The target is a DUF4275 family protein from an unclassified Exiguobacterium.

Target sequence: MEQLIRQLTFKRVGVTLVESGGRLLRERWRNTFLDEGRQVRPFLWEQLLESDVKGTKADDAFNRAKTWKCYLFFESSTDIAILDFSQSKLVKRSDFVVWESEYADLYIVDEHMTWTYVVPHEQEYGPYFIKRIKGEPK

Starting nanobody, numbered sequentially along the chain: QVQLQESGGGLVQPGGSLRLSCAASGTTVSNLVLGWYRQAPGKERELVASILLGDLLNYAESVEGRFTISRDNVKNTLYLQMNSLKPEDTAMYYCRDFTRQSWGQGTQVTVSS

Predicted complex (target, then binder):
Amino acid sequence: MEQLIRQLTFKRVGVTLVESGGRLLRERWRNTFLDEGRQVRPFLWEQLLESDVKGTKADDAFNRAKTWKCYLFFESSTDIAILDFSQSKLVKRSDFVVWESEYADLYIVDEHMTWTYVVPHEQEYGPYFIKRIKGEPK
Amino acid sequence: QVQLQESGGGLVQPGGSLRLSCAASGTTVSNLVLGWYRQAPGKERELVASILLGDLLNYAESVEGRFTISRDNVKNTLYLQMNSLKPEDTAMYYCRDFTRQSWGQGTQVTVSS
């Protein structure tokens, strides 16, 4: 986690670690953003609802949506972080790429679960940006 | 500037109950991510409970089923209801704002047989 914190702090992102809660965030996120027909795939990011907002378009959408209170969780770790983007620079995928495999697949969500920004560990995939309007069909 | 003030600590027998309060000023509790930590003598400060996404109640295993975290947005106050207290719950209890990394002054809970 130290590498990720240093990279985000360089971009003026506020980062606050919380030792637990990843399971709870993941479950809420799954109910909001996953395509049930893709549940057999091994990684959460492979199970996402279909979106044409990917790559640099996803970075742009995230920079427009990011806010002073977001939640960060991971594929493998149960750690979470609370992120504050209120004073941050623009960010891109490379700002979230780390050596530590347990933090390499990461998921950012707003407090109300209206959007998510997803960075897979495999470079040829993503990042993805998905927006959900409450009550809208999948 | 966010200020946090804990209260409700005291001396209680094993099996007893206490309700801790954390009054916030300088902003509303709905704008914060809040939790309770505790520190026993000679030990590291540890997370007891937190509220995530405004409604996800997160607990340490050692207190789950016995403690309840809640908040009252009208009173601008975070609560910790502590039931079935044990001697190992003896600690200084702190309210924390994760958003601004603010801490309260602490309130002492002592569970004595």
């Amino acid at each position: 986690m130290e590498q990720l914190i240093r990279q985000l702090t360089f971009k003026r992102v506020g980062v606050t670690l919380v030792e637990s809660g990843g399971r709870l965030l993941r479950e809420r996120w799954r109910n909001t953003f996953l395509d049930e027909g893709r549940q057999v795939r091994p990684f959460l990011w492979e199970q996402l609802l279909e979106s044409d907002v990917k790559g640099t378009k996803a970075d742009d959408a995230f920079n427009r949506a990011k806010t002073w209170k977001c939640y960060l969780f991971f594929e493998s770790s149960t750690d979470i972080a609370i992120l504050d983007f209120s004073q941050s620079k623009l960010v891109k995928r490379s700002d979230f790429v780390v050596w530590e495999s347990e933090y390499a697949d990461l998921y950012i969500v707003d407090e109300h679960m209206t959007w998510t920004y997803v960075v897979p560990h495999e470079q040829e995939y993503g990042p993805y940006f998905i927006k959900r309007i409450k009550g809208e069909p999948k | 500037q966010v200020q946090l003030q804990e209260s409700g600590g005291g001396l209680v027998q094993p099996g007893g109950s206490l309700r801790l309060s954390c009054a916030a000023s300088g902003t509303t509790v709905s704008n914060l991510v809040l939790g309770w930590y505790r520190q026993a003598p000679g030990k590291e400060r540890e997370l007891v409970a937190s509220i995530l996404l405004g409604d996800l109640l997160n607990y340490a295993e050692s207190v789950e089923g016995r403690f309840t975290i809640s908040r009252d947005n009208v009173k601008n106050t975070l609560y910790l209801q502590m039931n079935s207290l044990k001697p190992e719950d003896t600690a200084m209890y702190y309210c924390r704002d994760f958003t601004r990394q603010s801490w309260g002054q602490g309130t002492q809970v002592t569970v004595s047989s």

All structures and binding effects here are model predictions, so experiments might show something different.

## Variant 1: L52V and L57P

Next to the starting design, the L52V and L57P variant is predicted to bind far worse. Binder Leu52, in CDR2, originally rests against target Gly21, Tyr71 and Ile80, while its Leu57 only grazes target Leu24. The variant has no reliable pose. Valine may be too short, or proline may distort the loop.

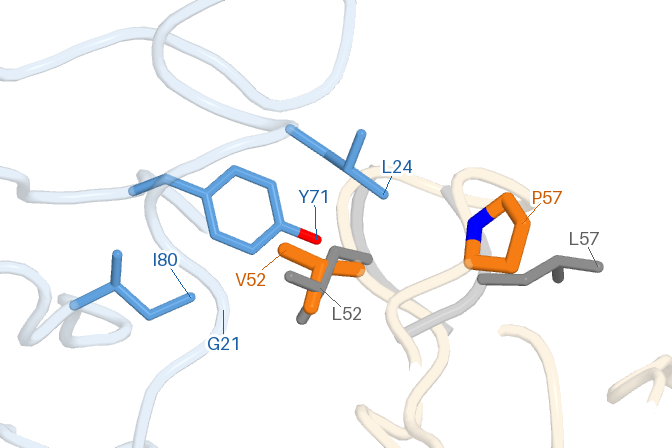
L52V and L57P near target Gly21, Leu24, Tyr71 and Ile80, with old side chains gray, new ones orange and target residues blue. Each close-up shows one of several predicted models, with close polar atoms joined by dashes; the description keeps to bonds found in a majority of the models.

## Variant 2: L52F and L56G

Predicted binding deteriorates sharply after L52F and L56G, and the complex cannot be placed with confidence. Phenylalanine adds bulk beside target Tyr71 and Ile80, while glycine removes the binder side chain covering Leu24, Leu25 and Arg28 on a target helix. Either could be responsible.

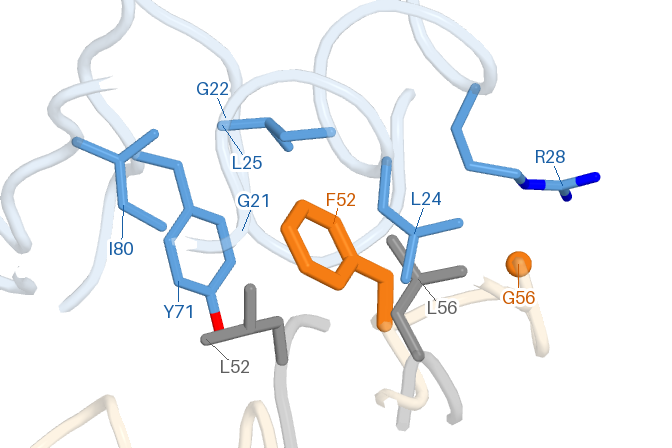
L52F and L56G beside target Leu24, Leu25, Arg28, Tyr71 and Ile80.

## Variant 3: V33P and L52N

Calculations indicate that V33P with L52N strongly disfavors complex formation. Binder Val33, in CDR1, lies against target Lys69 and Ile82 beforehand, and no convincing pose emerges afterward. Proline restricts the backbone and asparagine brings a polar group to a hydrophobic contact, both plausible costs. The starting design remains the running best.

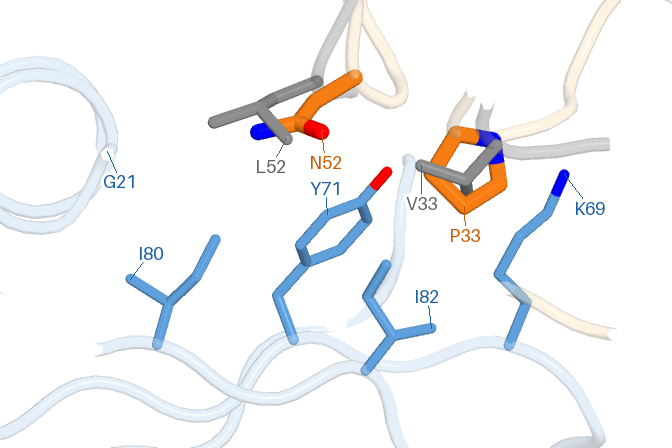
V33P and L52N laid onto the earlier pose, near target Lys69, Tyr71, Ile80 and Ile82.

## Variant 4: N58D and F98H

N58D and F98H leave the nanobody a stronger predicted binder, in a shifted pose. In CDR2, Asn58 hydrogen-bonds to target Ser20, whereas Asp58 bonds to the backbone of target Gly22, Arg23 and Leu24. A carboxylate suits the exposed amides at the start of a helix. In CDR3, His98 keeps Phe98's contact with target Val18 but trades Thr16 and Ile82 for hydrogen bonds to the Leu17 backbone and Glu19.

Binder Leu47 gains target Ser20 and Gly21, while binder Asn31 and Val33 lose contacts with target Lys69. Neither swap can be credited alone, and both carry forward into the new running best.

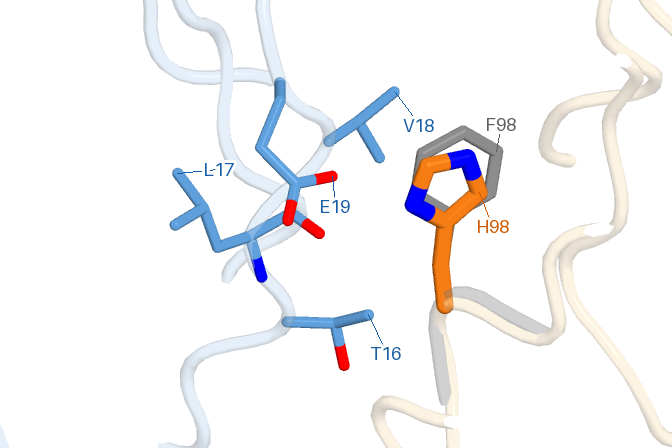
F98H beside target Thr16, Leu17, Val18 and Glu19, with the old binder laid onto the new pose.

## Variant 5: L57F

The L57F variant's affinity is estimated to be close to that of the running best. Both side chains merely brush target Leu24, so the ring probably has little to engage. Binder Leu47 loses contact with target Gly21 without evident cost. The swap is not kept.

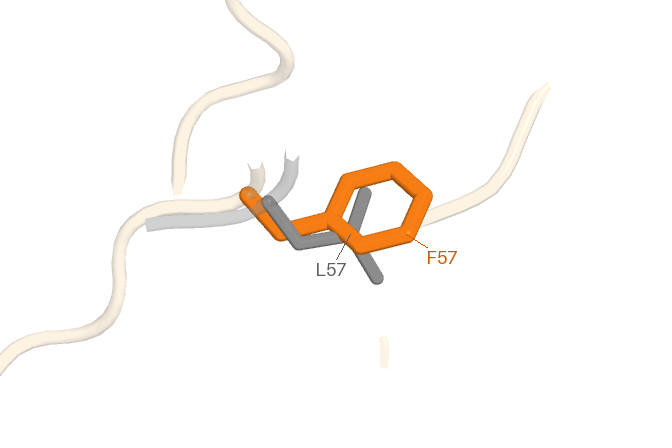
L57F, with no target residue close enough to be drawn.

## Variant 6: G54Y and R96M

Next to the running best, the G54Y and R96M variant binds worse in the model. Binder Tyr54 leans on target Glu111, which glycine scarcely reaches. However, Met96 makes no steady contact where Arg96 forms a salt bridge with target Glu19, and binder His98 also loses its bond to Glu19. Leaving that acid less well paired may explain the decline, though the tyrosine could contribute.

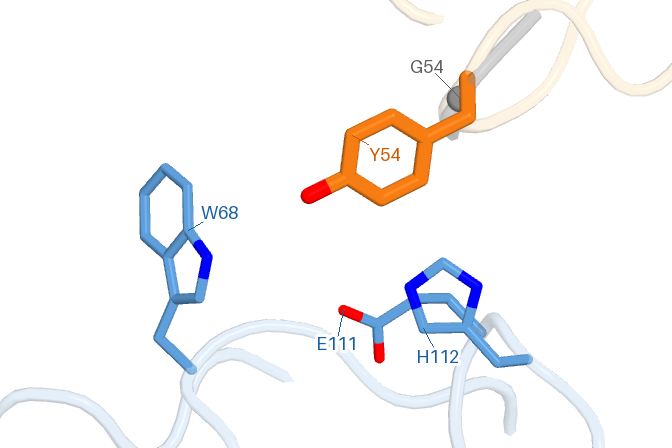
G54Y beside target Trp68, Glu111 and His112.

## Variant 7: L56R and L57G

Computed binding falls steeply after L56R and L57G, leaving no dependable pose. In the running best, binder Leu56 touches target Tyr71. Arginine there might be repelled by nearby target Arg28, and glycine at 57 might loosen CDR2, but the effects cannot be separated.

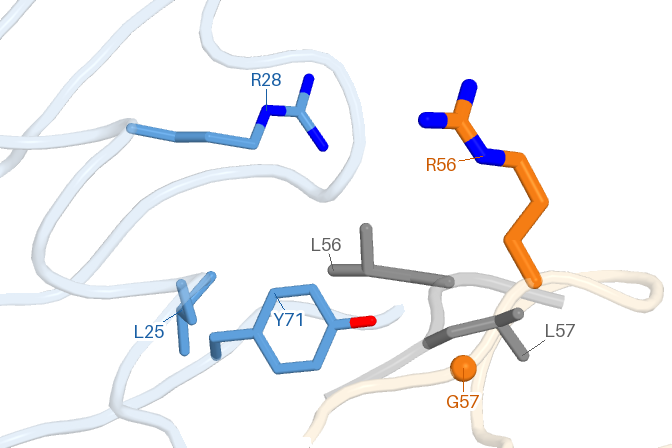
L56R and L57G laid onto the earlier pose, near target Leu25, Arg28 and Tyr71.

## Variant 8: L57Q and Q101Y

Calculations indicate that L57Q with Q101Y heavily disfavors the complex, whose arrangement becomes uncertain. Both binder positions are peripheral: Leu57 skims target Leu24, and Gln101, in CDR3, skims target Leu17 and Glu19. Such light contacts do not explain the loss.

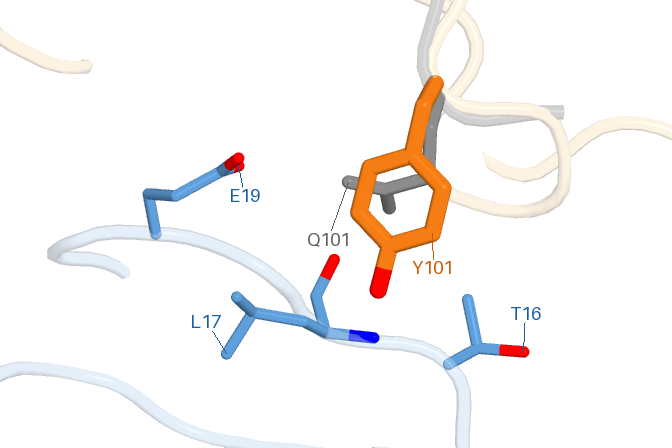
Q101Y laid onto the earlier pose, near target Thr16, Leu17 and Glu19.

## Variant 9: Q101F

Q101F leaves the nanobody a much weaker predicted binder, again without a trustworthy pose. This time the swap stands alone, so an aromatic ring here is enough to do the damage. Since binder Gln101 hardly meets target Leu17 and Glu19, both phenylalanine and tyrosine may act by crowding the interface edge or reshaping CDR3.

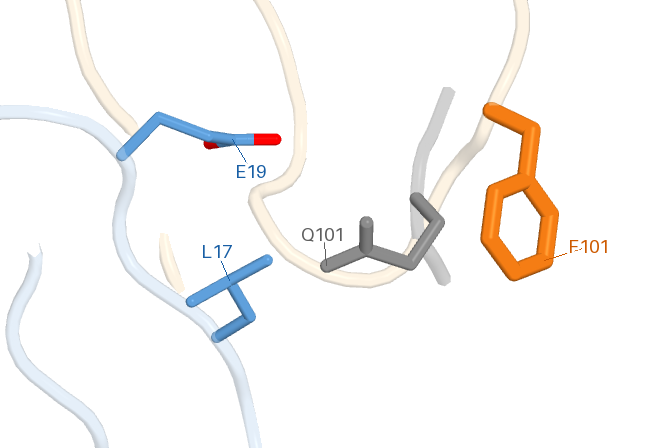
Q101F laid onto the earlier pose, near target Leu17 and Glu19.

## Variant 10: L53F and Y59F

With L53F and Y59F, affinity is estimated to be lower than that of the running best. Binder Phe53 retains leucine's contacts with target Lys69 and Ile82, but loses both the packing and the backbone hydrogen bond with Tyr71. Binder position 59 keeps its backbone bond to target Arg23. Position 53 is thus the likelier cause, although it is not isolated.

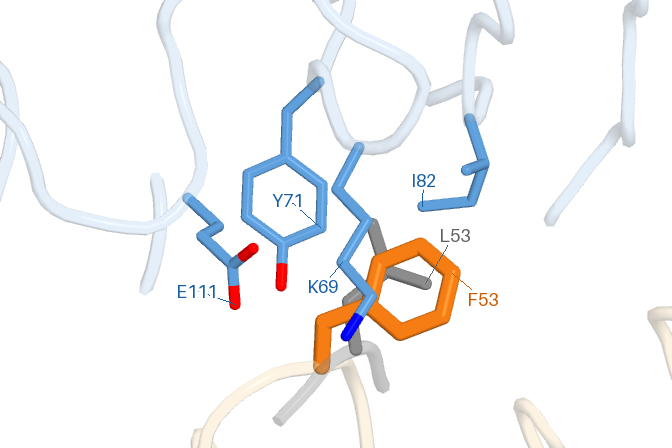
L53F among target Lys69, Tyr71, Ile82 and Glu111.

## Variant 11: L56E

Next to the running best, the L56E variant is predicted to bind better. Binder residue 56 leaves target Tyr71 to lie along Arg28 and form a salt bridge with it. Binder Asp58 gains contact with target Leu24 and a bond to the Leu25 backbone, and binder Tyr37 regains a bond to target Glu19. Closer engagement of the helix probably underlies the gain. Glu56 joins the running best.

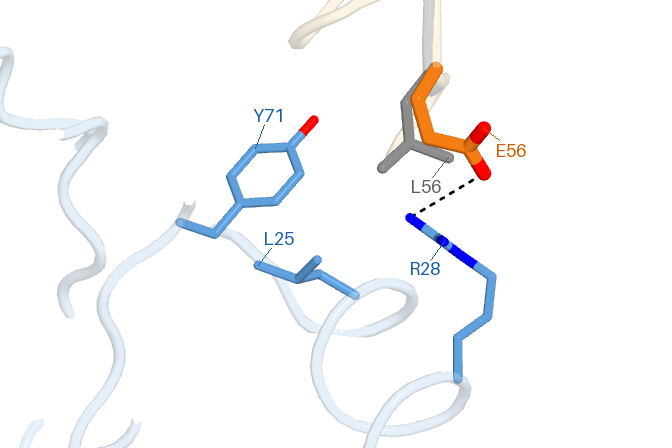
L56E near target Leu25, Arg28 and Tyr71.

## Variant 12: L53D

Modelled binding deteriorates greatly after L53D. Binder Leu53 nestles among target Lys69, Cys70, Tyr71, Ile82 and Glu111. Aspartate forms a salt bridge with Lys69 and still hydrogen-bonds to Tyr71, but gives up most of the packing and sits near the like charge of Glu111. Binder Leu52 also loses target Tyr71. The new ion pair apparently cannot replace a well-fitted hydrophobic side chain.

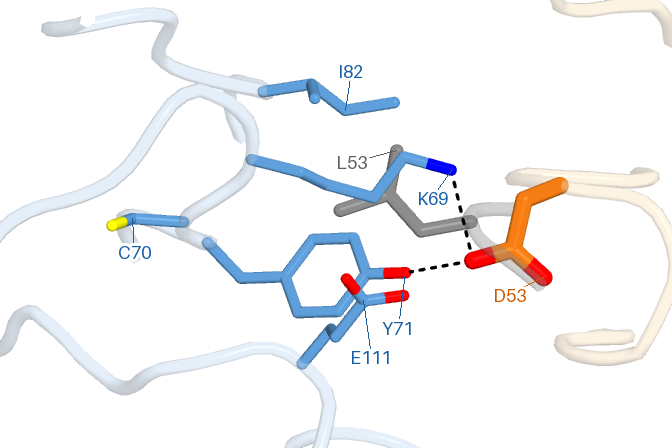
L53D among target Lys69, Cys70, Tyr71, Ile82 and Glu111.

## Variant 13: L52F

Calculations indicate that L52F alone strongly disfavors complex formation. Binder residue 52 keeps target Val18 but exchanges Tyr71 for Ile80 and Ile82. Neighboring Leu53 loses its packing against target Lys69 and Tyr71, and its backbone bond moves from Tyr71 to Lys69. The ring seems to push CDR2 out of register. Together with the valine and asparagine variants, this suggests that the site needs leucine's shape as well as its hydrophobicity.

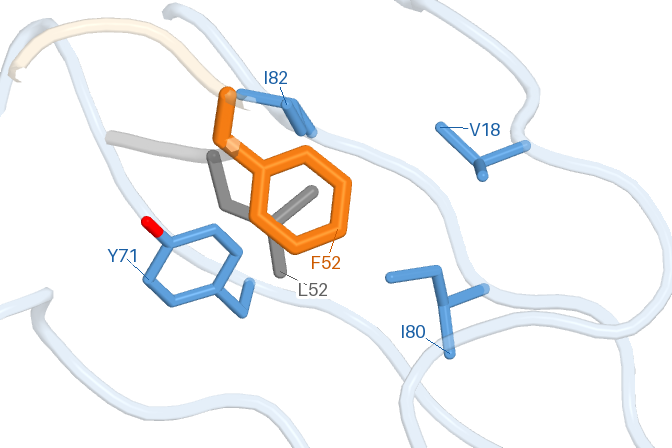
L52F beside target Val18, Tyr71, Ile80 and Ile82.

## Variant 14: V29I and E56F

V29I and E56F make the nanobody a stronger predicted binder. Binder position 29 has no steady target contact before or after. Phe56 gives up the salt bridge with target Arg28 and covers Leu24 and Leu25, while binder Glu64 gains contact with target Leu24. Burying those leucines is the likely benefit, though V29I could act indirectly. Both swaps carry forward.

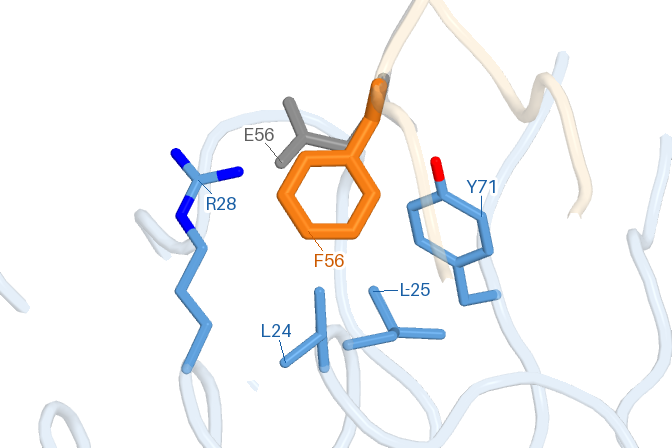
E56F near target Leu24, Leu25, Arg28 and Tyr71.

## Variant 15: H98E and T99R

The affinity of the H98E and T99R variant is estimated to be far below that of the running best, and no credible pose is found. Binder His98 engages target Leu17, Val18 and Glu19, whereas Thr99 only brushes target Thr16. Glutamate would replace a partner of Glu19 with a like charge, a plausible cause, but arginine's part is unknown.

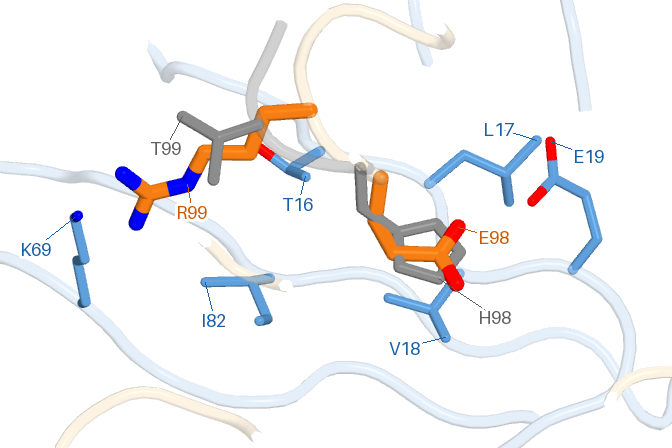
H98E and T99R laid onto the earlier pose, near target Thr16, Leu17, Val18 and Glu19.

## What the target wants

The best design overall is variant 14, which differs from the start by V29I, L56F, N58D and F98H. It is predicted to bind far better, with a confidently modelled interface.

Final sequence: QVQLQESGGGLVQPGGSLRLSCAASGTTISNLVLGWYRQAPGKERELVASILLGDFLDYAESVEGRFTISRDNVKNTLYLQMNSLKPEDTAMYYCRDHTRQSWGQGTQVTVSS

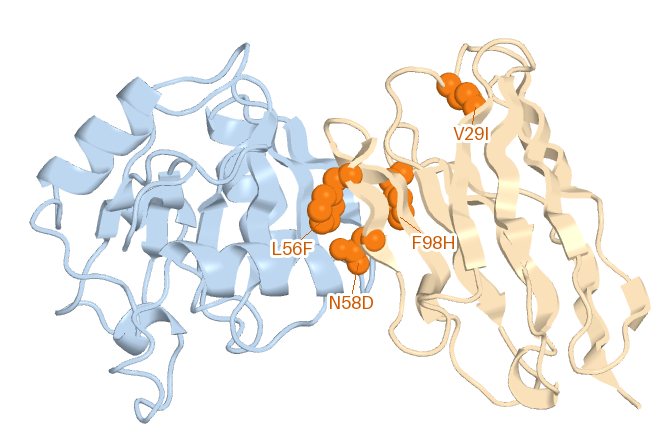
The final complex, with the target pale blue, the binder pale orange and side chains that differ from the start as orange spheres.

The predictions favor leucines at binder positions 52 and 53, against the target strands bearing Val18, Tyr71, Ile80 and Ile82, with residue 53's backbone bonded to Tyr71. At the target helix, they favor binder Asp58 on the backbone of Arg23 to Leu25. Binder position 56 can use glutamate to pair with target Arg28, though the best design covers Leu24 and Leu25 with phenylalanine. Around target Glu19, they favor hydrogen-bond donors and positive charge, supplied by binder Tyr37, Arg96 and His98.

The clearest binder swaps to avoid are phenylalanine at 52 or 101 and aspartate at 53. Paired swaps also caution against phenylalanine at 53, glycine or arginine at 56, loss of Arg96 and an acid at 98. Binder position 57 tolerates phenylalanine but gains nothing from it in the model.